Interviewer: The target is a MoaD/ThiS family protein from the Terrabacteria group: MNVRVYATLRPIVGGKEAQLTTGAGDTFRQMIEEMITRWPELKREFFDSNGELRSNIHIFLNGRDVRYLGGLDTTIPENADVCIFPPVGGGMPR

The starting nanobody, numbered sequentially along its chain, is: QVQLVESGGGLVQPGRSLRLSCAASGYTVSSYAMAWYRQAPGKQRELVASILRKGETYYADSVKGRFTISRDNGKNTVYLQMNSLKPEDTAVYYCNVLLSPYWGQGTQVTVSS

Predicted starting complex, target first:
Amino acid sequence: MNVRVYATLRPIVGGKEAQLTTGAGDTFRQMIEEMITRWPELKREFFDSNGELRSNIHIFLNGRDVRYLGGLDTTIPENADVCIFPPVGGGMPR
Amino acid sequence: QVQLVESGGGLVQPGRSLRLSCAASGYTVSSYAMAWYRQAPGKQRELVASILRKGETYYADSVKGRFTISRDNGKNTVYLQMNSLKPEDTAVYYCNVLLSPYWGQGTQVTVSS
């Protein structure tokens, strides 16, 4: 599937989209695993030093943050619209 | 109880080969993205090779064409075949589930004349 990426993620993946072999029926965890394997710099963008997904990275499925679904264990549906916003440094939580 | 145990390290001359093994217990290695990392003294741990659940493999540029990651599901083991070893490959090598923050002791590989 294609995953749209924004801001600081674009130079890492080399464009606005990442073409992945992960797709419908897989989990978002598998999507992240493929991305980190192909672009190892993404591990630090996605995870803190404790291995936890950074609270300010947002993975959207059809406009909804997967944190409000099943997190990374959410199954990717058919025809999913997926995008990822990176952590923005220095932002105050709202 | 889930454990990964690395083995197969040693002292070898440049140009030689080693095969590292990662025996899993409590994990089914085919159910996870598995990876080899290495950490040289004074450096950060780096991803060397990975194998995804579907069998697709990836390599760091510094090891492409020399290292091969594989797994044997029957033995529940992940391997790293390291050919044409260079002094720059000297490090402690760690096997892990790709996303895990927890590390074992690793296996030392030293490449020296």

Designer: Every structure and outcome here is a computed prediction, not a laboratory measurement.

Interviewer: What does S50G do? That CDR2 serine hydrogen-bonds to target T37.

Designer: It is predicted to stabilize the complex greatly, and the variant becomes the incumbent, the design that further mutations build on. G50 only grazes T37. Removing the side chain may let the nanobody settle against the target helix, outweighing the lost bond.

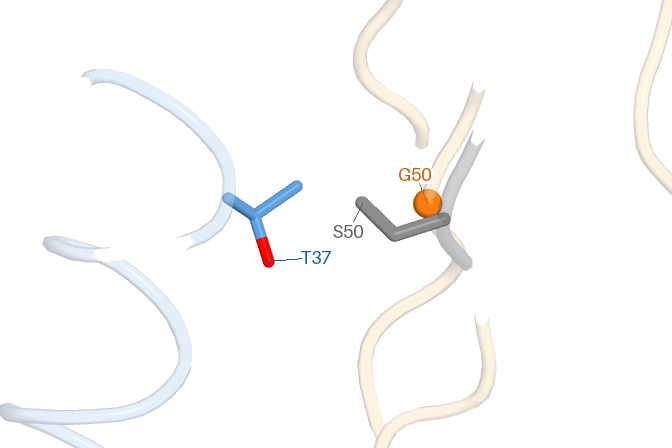
S50G beside target T37, with the old side chain gray, the new residue orange and the target blue. Throughout, dashed lines are the polar contacts of just the one model drawn; the text goes by what most predictions agree on, which may be fewer bonds.

Interviewer: What about Y58V, L98F and S100V? Y58 rests against target T37 and R38, L98 against target E33 and I36, and both L98 and S100 make backbone hydrogen bonds to target K43.

Designer: The combination is predicted to be strongly deleterious, so the incumbent stays. No reliable binding pose emerges, leaving no contacts to show which mutation is responsible.

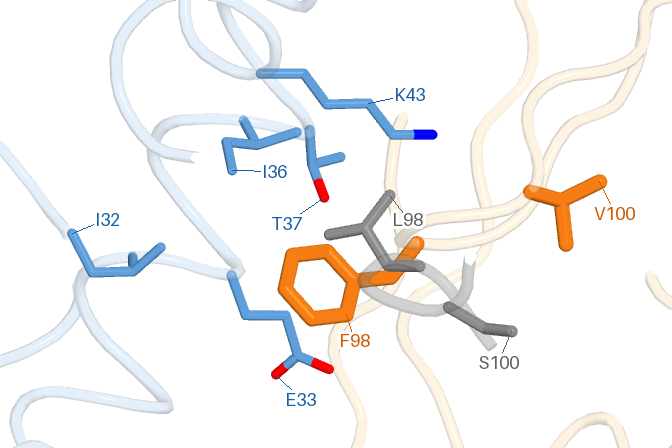
L98F and S100V with target I32, E33, I36, T37 and K43.

Interviewer: And R53S with Y102F? R53 forms a salt bridge with target E33, leans on Q30 and lies near the like-charged R29. Y102, in CDR3, brushes target N50.

Designer: They are predicted to destabilize the complex severely and are dropped. S53 hydrogen-bonds to E33, F102 has no lasting contact, and binder K54 gains packing against target D26. Neutral hydrogen bonds may be a poor substitute for the charge pair.

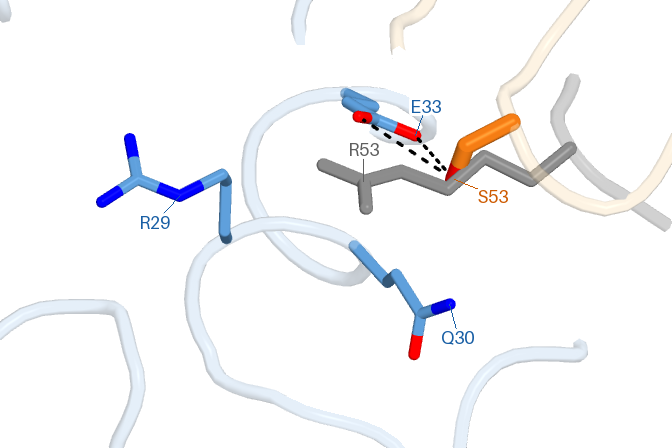
R53S with target R29, Q30 and E33.

Interviewer: CDR3's L99 sits against target E33 and F47. How does L99Y fare alongside Y102N, at the position near target N50?

Designer: This variant is predicted to be highly deleterious and is set aside. Y99 keeps both partners and adds a hydrogen bond to target R29, while N102 makes no steady contact. The ring may be too bulky, though its effect isn't isolated.

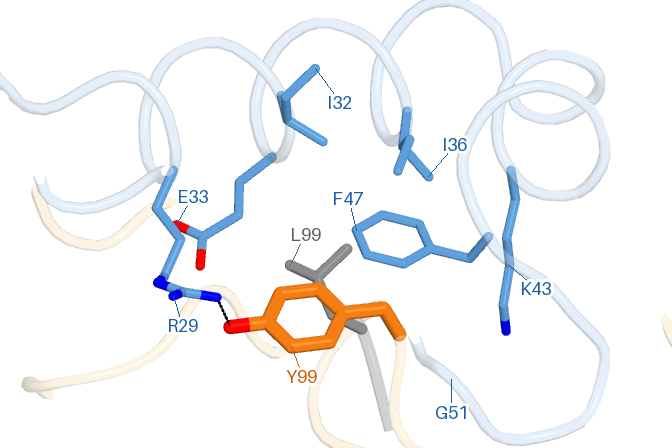
L99Y amid target residues including R29, E33 and F47.

Interviewer: Suppose R53N replaces the arginine paired with target E33, and S100A the serine whose backbone bonds to target K43?

Designer: That is predicted to destabilize the complex greatly, and the incumbent holds. A100 retains the backbone bond, but N53 offers only a hydrogen bond to target Q30. The missing salt bridge is again a plausible cause.

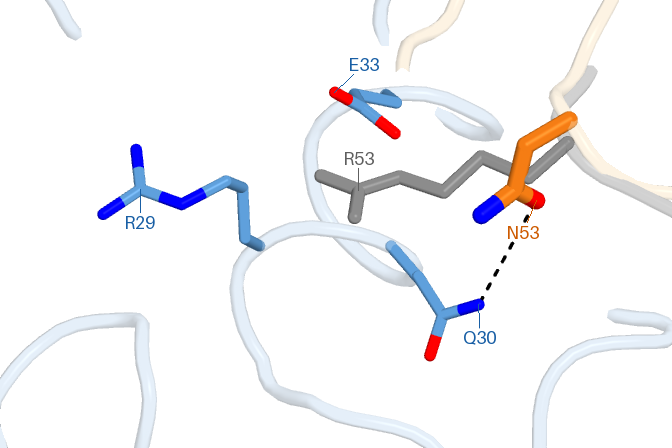
R53N with target R29, Q30 and E33.

Interviewer: What of G50S, T57R and L99I? G50 skims target T37, T57 has no regular partner, and L99 meets target E33 and F47.

Designer: Together they are predicted to be strongly deleterious, so none is kept. S50 regains its bond to T37, R57 stays unengaged, and I99 touches target I36 and F47. Undoing the helpful glycine probably contributes, and isoleucine's branching may too.

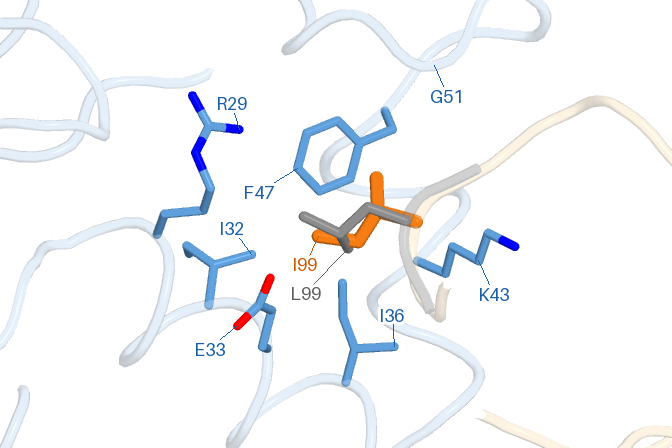
L99I amid target residues including E33, I36 and F47.

Interviewer: Then come S30G, S31T and P101I. The two CDR1 serines make no steady contact, while P101 lies against target N50 and G51.

Designer: These are predicted to be beneficial, and all three enter the incumbent. G30 and T31 remain off the target, I101 touches N50, and binder A33 gains a backbone hydrogen bond to target E33. The loops may be seated differently, but no single mutation can take the credit.

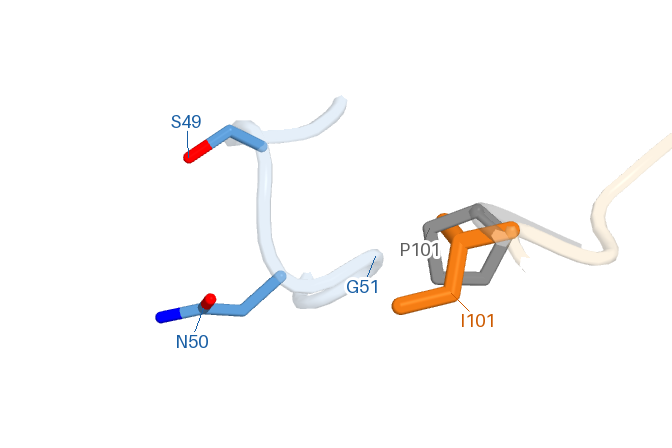
P101I beside target S49, N50 and G51.

Interviewer: Y58F removes just a hydroxyl from the ring against target T37 and R38. Does that matter?

Designer: It is predicted to destabilize the complex sharply and is discarded. F58 keeps both contacts, but binder A33 loses its backbone bond and binder L52 loses its packing against T37. A wholly nonpolar ring may sit differently on this polar patch and disturb its neighbors.

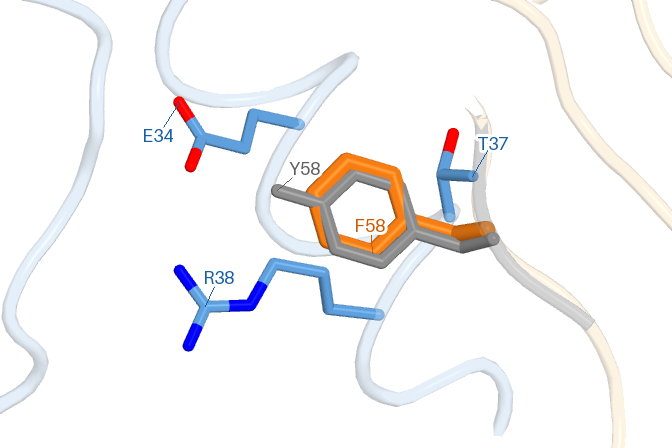
Y58F with target E34, T37 and R38.

Interviewer: And L52F, where the CDR2 leucine nestles against target E34 and T37?

Designer: It is predicted to be severely deleterious, leaving the incumbent in place. The variant has no dependable pose, so I can only infer that phenylalanine is too large or rigid to fit against the helix.

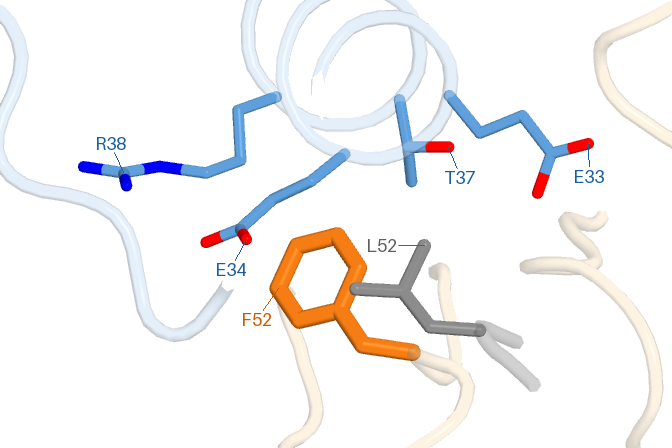
L52F with target E33, E34, T37 and R38.

Interviewer: How about R53Y with E56P? R53 bridges to target E33, and E56 both touches and hydrogen-bonds to target T21, close to the target's acidic E34.

Designer: The pair is predicted to destabilize the complex greatly and is not retained. Y53 contacts and hydrogen-bonds to target Q30, P56 loses hold of T21, and binder A33 loses its backbone bond. Giving up two polar anchors probably costs more than relieving charge repulsion returns.

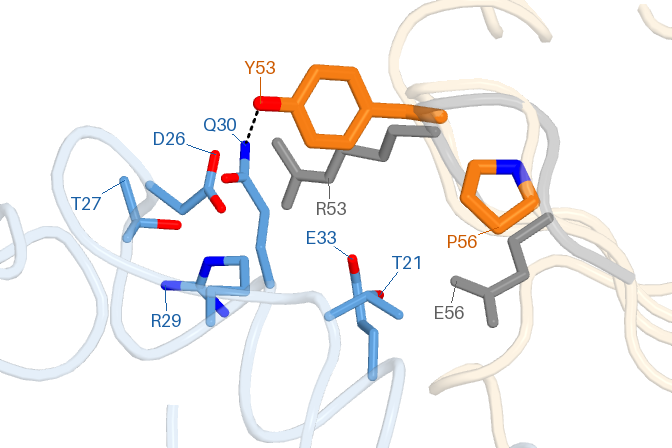
R53Y and E56P with target residues including T21, Q30 and E33.

Interviewer: What happens with Y58H and L98V? Y58 covers target T37 and R38, while L98 touches target E33 and I36 and bonds through its backbone to K43.

Designer: The variant is predicted to stabilize the complex and becomes the incumbent. H58 keeps both partners, and V98 keeps I36 and K43 but leaves E33. Binder I101 now reaches target G51, while binder A33 loses its backbone bond, so that bond appears dispensable. A polar ring and a compact hydrophobe may fit well, though their contributions can't be separated.

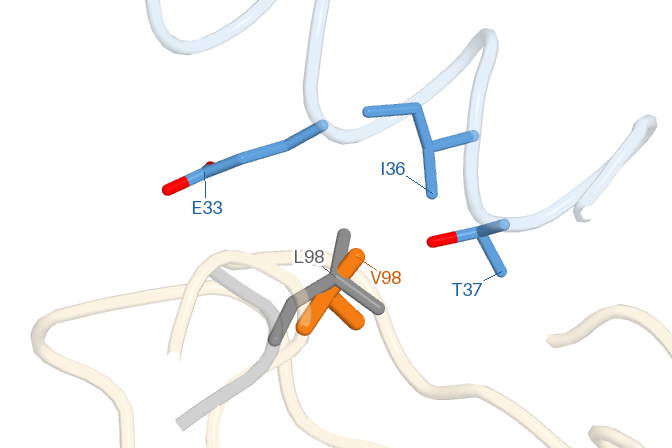
L98V with target E33, I36 and T37.

Interviewer: Take E56S with L99Y, changing the glutamate bonded to target T21 and the leucine on target E33 and F47.

Designer: They are predicted to be strongly deleterious, and neither carries forward. S56 scarcely reaches T21. Y99 adds packing on target I36 and hydrogen bonds involving backbone at target R29 and K43, yet binder H58 loses target T37 and binder I101 loses target G51. Tyrosine may gain contacts at its neighbors' expense, and the lost T21 bond could also matter.

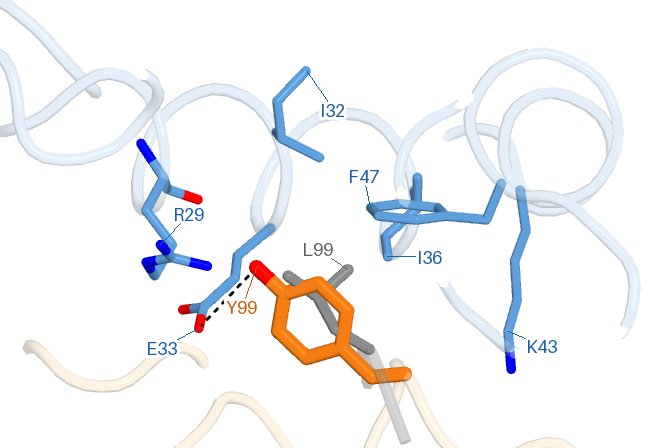
L99Y with target residues including R29, I36, K43 and F47.

Interviewer: What if I101P restores proline where isoleucine meets target N50 and G51?

Designer: That is predicted to be neutral, so the incumbent keeps isoleucine. Proline touches the same pair, and binder L99 picks up target R29. This suggests the earlier gain need not have come from P101I, although the surrounding sequence has since changed.

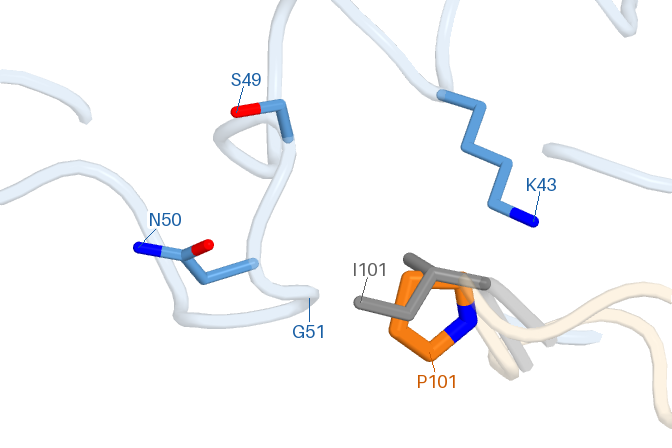
I101P with target K43, S49, N50 and G51.

Interviewer: And L99R, at the leucine touching target E33 and F47?

Designer: Arginine is predicted to destabilize the complex severely and is rejected. No trustworthy pose results. Despite the nearby glutamate, a long, charged side chain probably suits the hydrophobic surface of F47 poorly.

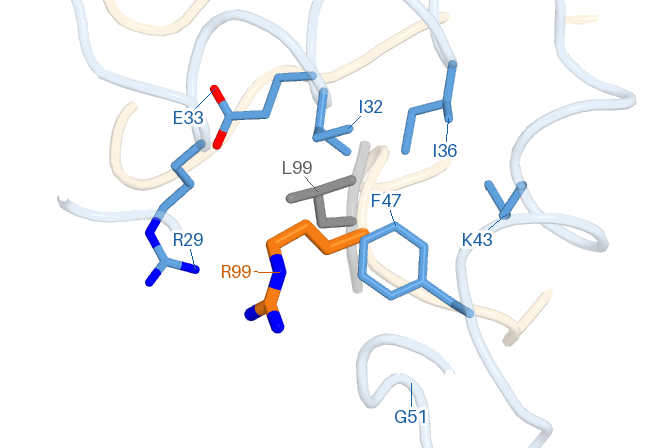
L99R amid target residues including R29, E33 and F47.

Interviewer: How does I101L fare, again at the contact with target N50 and G51?

Designer: It is predicted to be neutral, and the incumbent is unchanged. Leucine preserves both contacts, so this target loop seems to accept several modest nonpolar shapes.

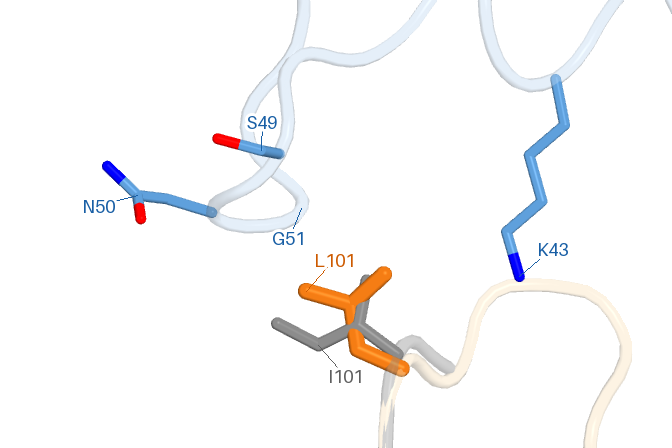
I101L with target K43, S49, N50 and G51.

Interviewer: What about A33H, V98T and I101Y? Binder A33 touches target E33, V98 engages target I36 and K43, and I101 lies on target N50 and G51.

Designer: The trio is predicted to be highly deleterious, and the incumbent stands. Without a credible pose, contacts can't explain it. Crowding by either ring, or a polar threonine against I36, could be responsible.

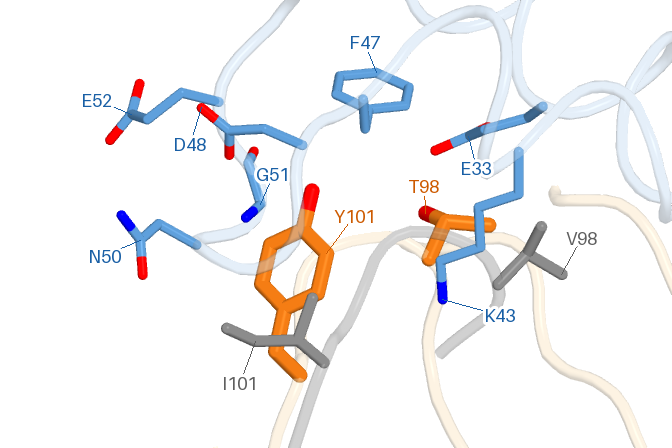
V98T and I101Y laid onto the earlier design's pose, with target residues including K43, F47, N50 and G51.

Interviewer: Which design is best overall?

Designer: The one carrying S30G, S31T, S50G, Y58H, L98V and P101I. Together these are predicted to stabilize the complex greatly relative to the start, with a confidently modelled interface. Its sequence is: QVQLVESGGGLVQPGRSLRLSCAASGYTVGTYAMAWYRQAPGKQRELVAGILRKGETHYADSVKGRFTISRDNGKNTVYLQMNSLKPEDTAVYYCNVVLSIYWGQGTQVTVSS

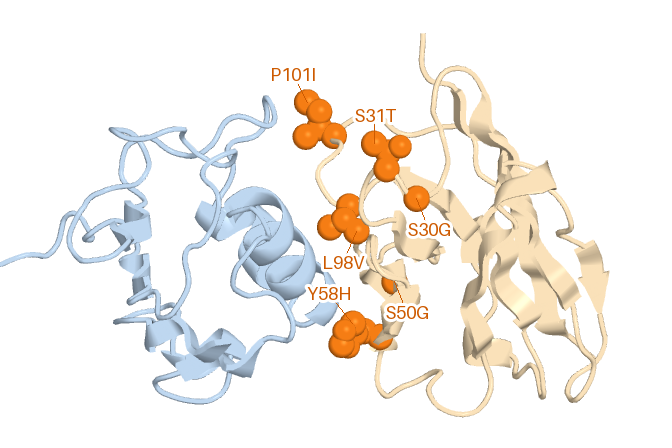
The whole final complex, with the target pale blue, the binder pale orange and side chains that differ from the start as orange spheres.

Interviewer: So what does this target want from a binder?

Designer: The predictions favor compact residues along the target helix bearing E33, I36 and T37: binder A33, L52 and V98, with glycine at 50. They favor leucine at binder 99 against target F47, and a ring with a polar group at binder 58 against target T37 and R38. Polar anchors complete the interface: binder R53 to target E33, K54 to target D26, E56 to target T21, and the backbone at 98 and 100 to target K43. Binder 101 accepts isoleucine, leucine or proline.

They disfavor phenylalanine at binder 52 or 58 and arginine at 99. Replacing R53 or E56, or putting tyrosine at 99, also looks unfavorable, though those changes appear only alongside other mutations.